# Side-chain preferences of a nanobody against LYR motif-containing protein 9

The target was LYR motif-containing protein 9: MAPLRGAELVQTPLQLYRYLLRCCRQLPTKGIQEHYKHAVRQSFQVHSDEDNPERIQQIIRRAIEDADWIMNKYKKQN

The starting binder was a nanobody, numbered here sequentially along its chain: QVQLVESGGGLVQAGDSLRLACAASGITVSSYTMGWFRQAPGKEREYIARINSSGGITYYADSVKGRYTISRDNAKNTAYLQMNSLKPEDTANYYCAASRLEWLAVLEGDYAYWGQGTQVTVSS

Here is the predicted structure of the unmutated complex.
Amino acid sequence: MAPLRGAELVQTPLQLYRYLLRCCRQLPTKGIQEHYKHAVRQSFQVHSDEDNPERIQQIIRRAIEDADWIMNKYKKQN
Amino acid sequence: QVQLVESGGGLVQAGDSLRLACAASGITVSSYTMGWFRQAPGKEREYIARINSSGGITYYADSVKGRYTISRDNAKNTAYLQMNSLKPEDTANYYCAASRLEWLAVLEGDYAYWGQGTQVTVSS
């Protein structure tokens, strides 16, 4: 399940990066936002030379699943 | 039932290296993100490293980047933390943890399973 509108439209690493940063902005505190922004930045840097299309789509799918879980964990705090 | 058991802690001198191990049962290490945290006396628990389930891709906190290496041995169902160039400020209780998240497991609440910790003490 996607935490924000447009998850189904994410097809590229850059679109994923932007989507995940949008998700981070919805988290309840600056501290939590900054921890997850750092994780997003590291993940993007690590995967920047991946060029296998199937691997890219697997990465995108799993990152969106992670974001959904994290966002759902915090929604009762808002 | 899931169990994570850390080992390899001890007393070492500044500049030494030490290798921690985290033996898992009840989960398959290759299906989880394995992480390491540490807690120094009087401080909050600090995330230090993780290795994701796919491809063995690794991430590090800035405080340990370049000195620590996380790895795993899927045949032994064990994760490892190699700690080099140890400093007195690395003195802490070190915890292994496991998460079902793949990419974004960086806070304590992202990890479902925890070990009991192993003490590392670095003397000057």

The site was helical, with hydrophobic target residues such as V40, A63 and I70 alongside the charged R62, D66 and K73. The binder approached mainly through CDR3, supported by CDR2. Each trial modified the parent, the best design so far. All structures and outcomes were computed rather than measured.

## Trial 1. E102->Y/L104->Y

Binder E102 formed a salt bridge with target R62, and L104 lay against target A39, V40 and I70. The substitutions greatly lowered predicted affinity relative to the parent. Y102 lost the bridge, Y104 reached target L20 and Y36, and binder Y60 lost a hydrogen bond to target Q42. Neither tyrosine could be blamed individually.

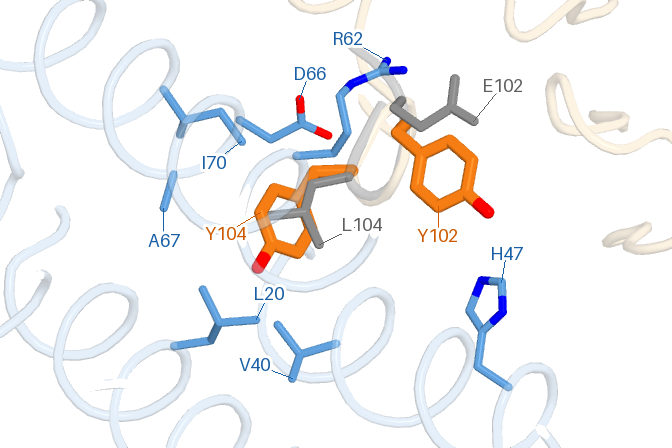
L104->Y/E102->Y is shown near target V40, R62 and D66, with old side chains gray, new ones orange and target residues blue. Here and below, any dashes link polar atoms that lie close in one sampled model; some don't hold up in repeat predictions, and the text doesn't count them.

## Trial 2. R50->N/L107->Y

Binder R50, in CDR2, grazed target Q42, while L107 rested on target I32, H35 and Y36. Calculations indicated that the pair strongly disfavored complex formation. No reliable pose emerged, leaving the cause open.

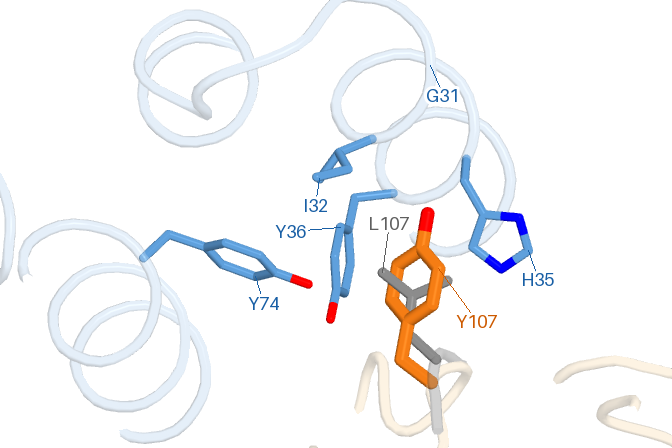
L107->Y is shown beside target I32, H35 and Y36.

## Trial 3. W103->F/V106->Y

Binder W103 contacted target H47, I59, R62 and A63, and V106 met target H35, Y36 and A39. Engagement was predicted to be impaired. F103 kept the tryptophan's contacts, whereas Y106 exchanged target Y36 for H38, perhaps because its ring was too bulky for the valine's place.

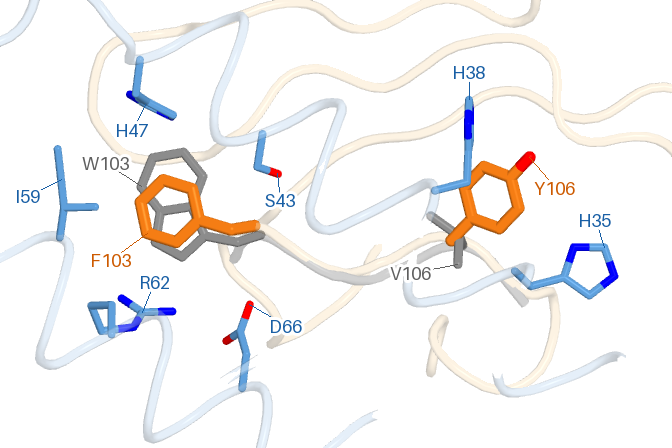
W103->F/V106->Y is shown with target H35, H38, H47 and I59.

## Trial 4. L101->N/D110->I

Binder L101 covered target D66, W69 and I70, while D110 hydrogen-bonded to target Y36 and paired with target K73. The modelled grip was greatly loosened, and the binder could not be placed confidently. Losing a hydrophobic contact, a charge pair or both may have been responsible.

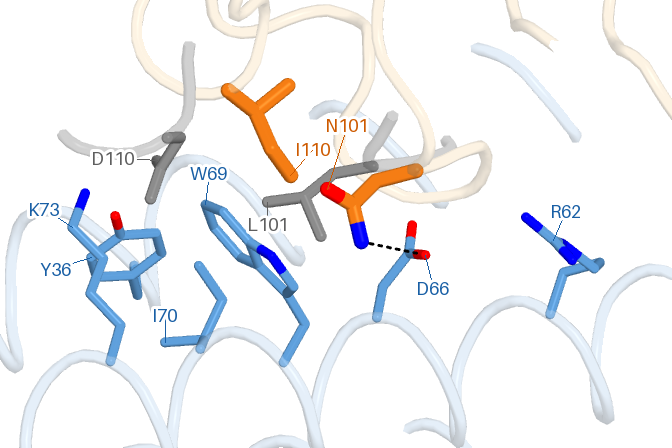
L101->N/D110->I is shown with target Y36, W69, I70 and K73.

## Trial 5. Y59->H/L101->V

Binder Y59, in CDR2, lay along target Q42, S43 and V46, and L101 against target W69 and I70. Predicted affinity stood far below the parent's, without a dependable pose. Valine may have been too short, although the histidine could also have contributed.

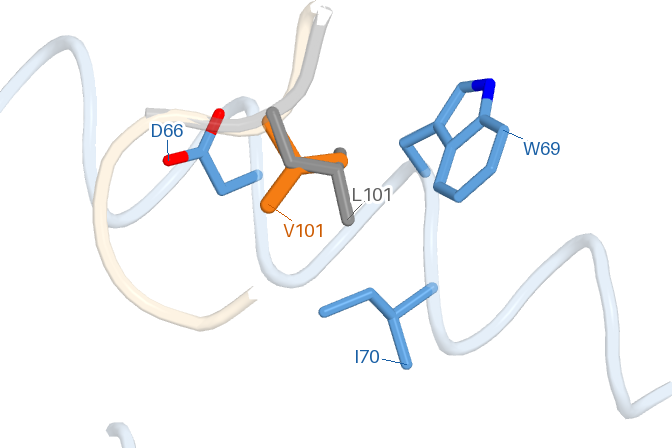
L101->V is shown beside target D66, W69 and I70.

## Trial 6. R50->K/L104->E

Binder R50 was peripheral, whereas L104 sat among target A39, V40, A67 and I70. Computed affinity was sharply lowered. No pose was trustworthy, but burying a carboxylate among these nonpolar residues would probably be costly.

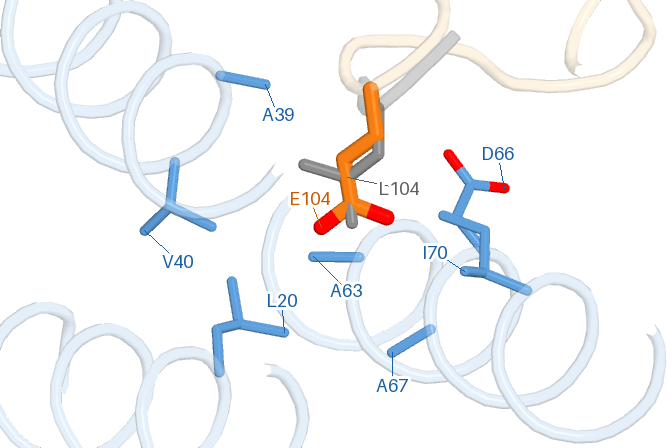
L104->E is shown among target L20, V40, A67 and I70.

## Trial 7. I57->T/L104->M

Binder I57, in CDR2, touched target V46 and H47, and L104 occupied the patch around target V40. The calculations indicated less favorable complex formation. M104 reached target L20 and Y36 but left A39 and A67, while the smaller T57 scarcely met its partners. Either loss of packing could have mattered.

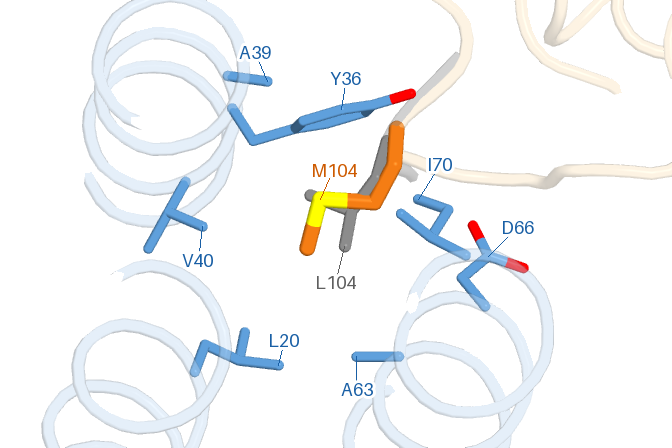
L104->M is shown with target L20, Y36 and V40.

## Trial 8. L101->I/G109->S

Binder L101 contacted target D66, W69 and I70, and the G109 backbone hydrogen-bonded to target K73. Engagement was expected to suffer. I101 kept the same partners and S109 still bonded to K73, so the contacts did not explain the decline.

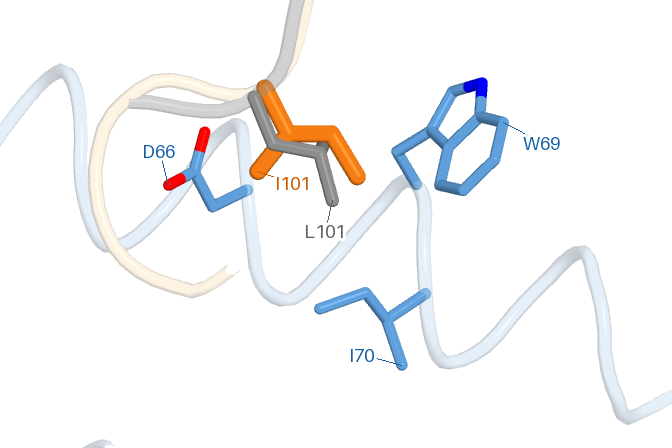
L101->I is shown against target D66, W69 and I70.

## Trial 9. W103->Y/L104->Y

Binder W103 lay against target H47, I59, R62 and A63, with L104 beside target V40 and I70. The modelled grip tightened, and this design became the parent. Y103 lost target I59, while Y104 left I70 and reached target L20, Y36 and A63. Since Y104 had fared badly beside tryptophan in trial 1, a smaller neighbor may have made room for it, though position 102 also differed.

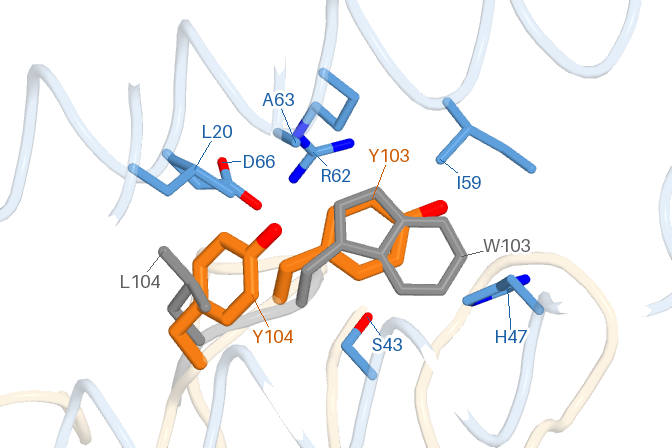
L104->Y/W103->Y is shown with target L20, H47, R62 and A63.

## Trial 10. Y104->F/L107->N

Binder Y104 touched target L20, Y36 and V40, and L107 covered target I32, H35 and Y36. Predicted affinity fell far below the parent's. F104 traded target Y36 for I70, and N107 hydrogen-bonded to target H35 and Y36 but lost I32. The new bonds apparently could not offset losing the leucine, the tyrosine hydroxyl or both.

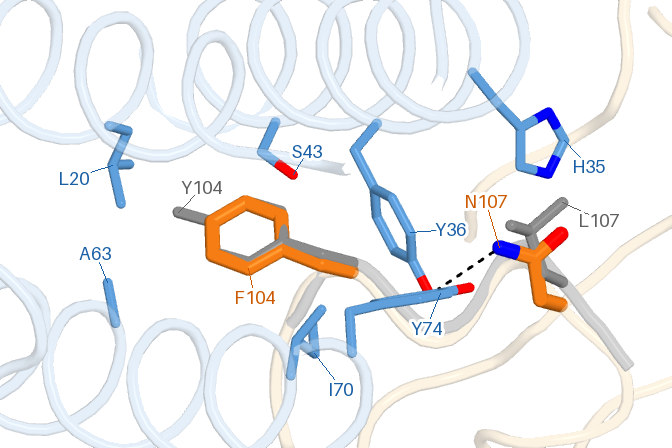
Y104->F/L107->N is shown with target L20, H35, Y36 and I70.

## Trial 11. R50->N/D110->Q

Binder R50 brushed target Q42, while D110 linked target Y36 and K73. Expected affinity was greatly lowered, and no convincing pose was found. Neutral glutamine cannot form the salt bridge to K73, a plausible cause, although N50 had also accompanied a decline in trial 2.

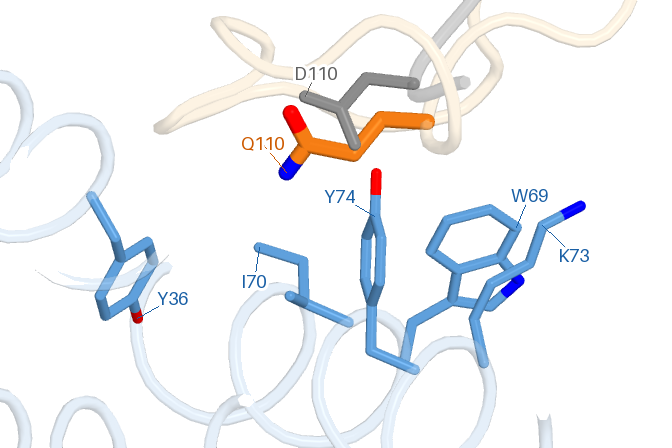
D110->Q is shown near target Y36 and K73.

## Trial 12. M34->I/L101->G

Binder M34, in CDR1, had no persistent target contact, whereas L101 leaned on target W69 and I70. Complex formation was calculated to be strongly disfavored, with the pose unresolved. Glycine probably removed hydrophobic packing and made the loop more flexible.

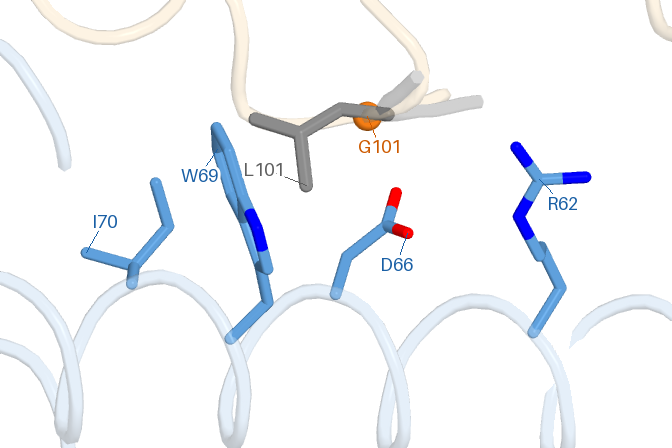
L101->G is shown beside target D66, W69 and I70.

## Trial 13. Y59->G/G109->D

Binder Y59 touched target Q42 and V46 and hydrogen-bonded to H47, while G109 met target K73 through its backbone. Predicted engagement was enhanced, and both substitutions were carried forward. D109 formed a salt bridge with K73, joining binder D110 at that lysine. This may have outweighed the near absence of contact at G59.

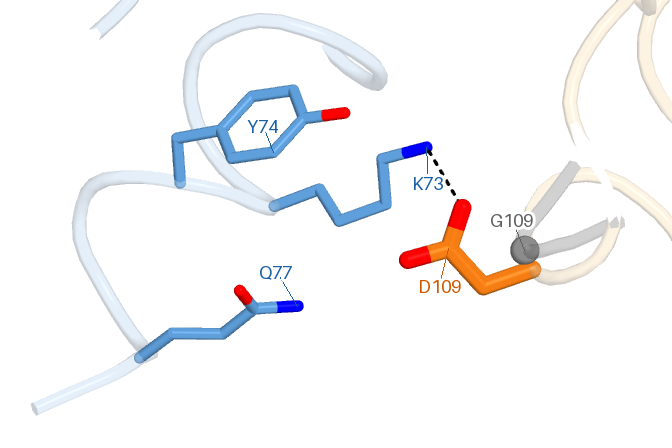
G109->D is shown with target K73, Y74 and Q77.

## Trial 14. E102->G/Y103->W

Binder E102 and Y103 both touched target R62 and made backbone hydrogen bonds to target D66. The computed grip loosened greatly, leaving no credible pose. Glycine may have destabilized this backbone, or tryptophan may have crowded binder Y104.

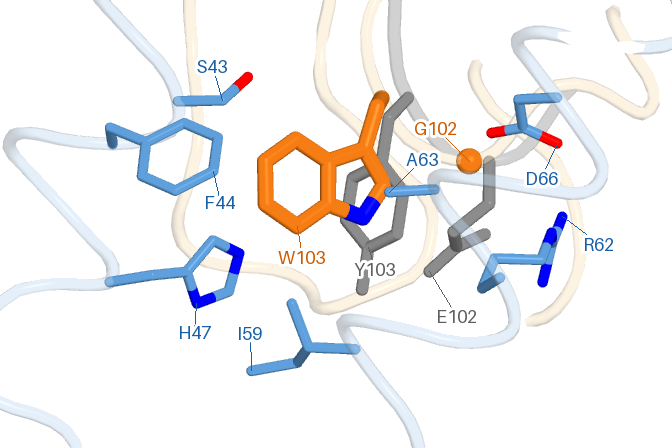
Y103->W/E102->G is shown with target H47, R62 and D66.

## Trial 15. G59->N/L107->H

Binder G59 hardly reached target Q42, and L107 sat on target I32, H35 and Y36. Modelled affinity stood far beneath the parent's. N59 hydrogen-bonded to Q42, but H107 largely withdrew and binder D109 lost its salt bridge. Leucine may therefore have anchored this end of the loop.

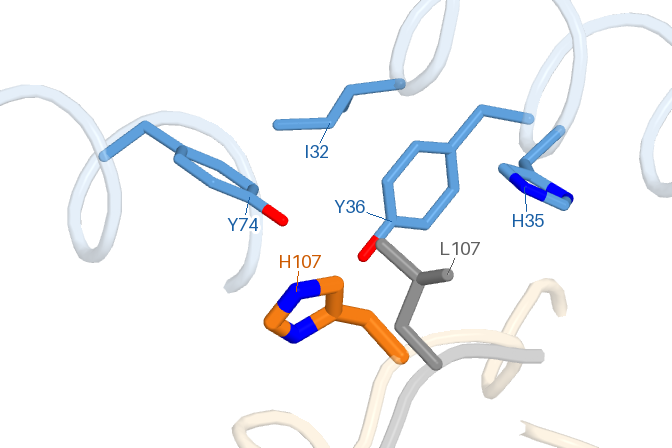
L107->H is shown near target I32, H35, Y36 and Y74.

## Trial 16. V106->T/D109->Y

Binder V106 contacted target H35, Y36 and A39, and D109 paired with target K73. Predicted affinity was steeply lowered. T106 only grazed H35, and Y109 lay on target K73 and Y74 without a salt bridge. The pose shifted and binder L101 lost its packing, suggesting that the damage spread along the loop.

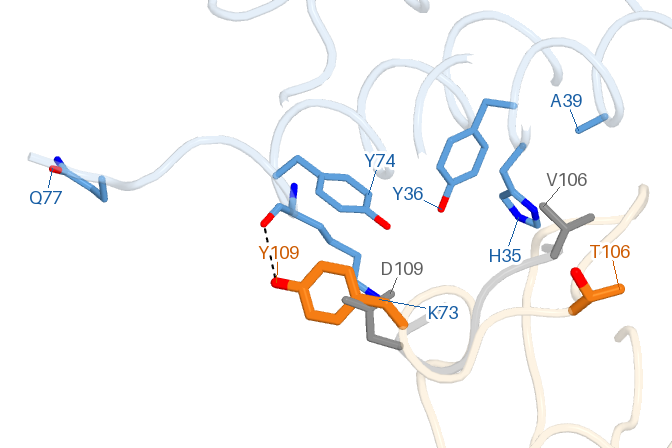
D109->Y/V106->T is shown with target H35, A39, K73 and Y74.

## Trial 17. G59->R/D110->E

Binder G59 skirted target Q42, while D110 held target Y36 and K73. By calculation, the pair strongly disfavored binding. R59 bonded to the Q42 backbone and E110 kept the aspartate's interactions, but binder V106 lost target A39 and L107 lost target I32. The longer side chains may have displaced this packing.

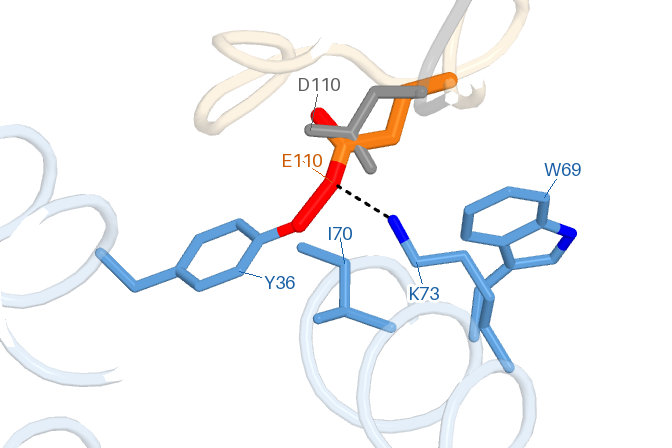
D110->E is shown beside target Y36, W69 and K73.

## Trial 18. N52->G/E102->Y

Binder N52, in CDR2, had no stable target contact, while E102 touched target R62 and bonded through its backbone to target D66. Engagement was predicted to improve, and both substitutions were kept. Y102 retained those interactions and added packing against target E65 and D66, while binder Y104 gained a backbone bond to D66. Removing a negative charge near these acids may have helped, though G52, still without steady contact, could have acted indirectly.

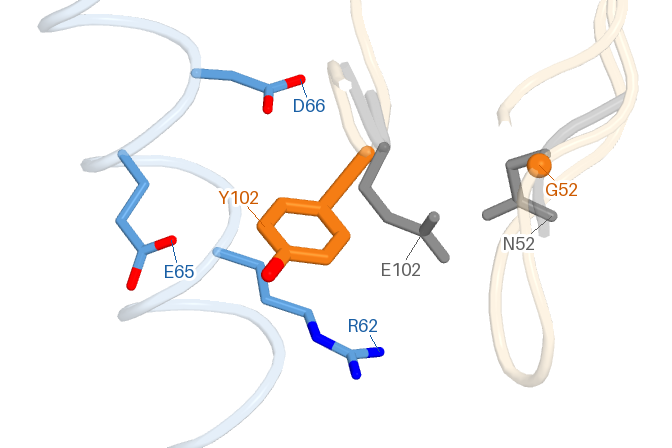
E102->Y/N52->G is shown with target R62, E65 and D66.

## The best design and what the predictions favored

The best design had this sequence: QVQLVESGGGLVQAGDSLRLACAASGITVSSYTMGWFRQAPGKEREYIARIGSSGGITGYADSVKGRYTISRDNAKNTAYLQMNSLKPEDTANYYCAASRLYYYAVLEDDYAYWGQGTQVTVSS

It carried N52->G/Y59->G/E102->Y/W103->Y/L104->Y/G109->D and was predicted to bind far better than the start, with a confidently modelled interface. It included both substitutions rejected in trial 1, so their value evidently depended on the surrounding sequence.

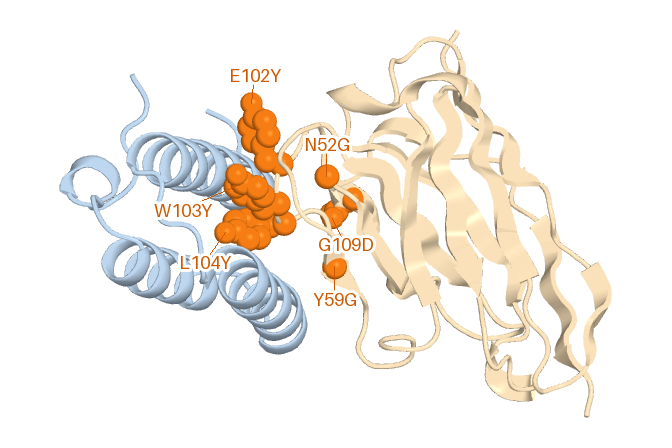
The final complex is shown with the target pale blue, the binder pale orange and side chains differing from the start as orange spheres.

The predictions favored an interface carried by CDR3. Binder L101 covered target W69 and I70, and tyrosines at 102 to 104 offered their backbones to target D66, with Y104 extending to target L20 and V40. Aliphatic V106 and L107 suited the surface around target H35 and Y36, and aspartates at 109 and 110 complemented target K73. In CDR2, I57 supplied packing against target V46 and H47, while glycine was accepted at 52 and 59.

Because substitutions came in pairs, single-position preferences remained inferences. The predictions disfavored designs that replaced binder R50, L101, V106, L107 or D110, even conservatively, placed an acid at 104, or combined W103 with Y104.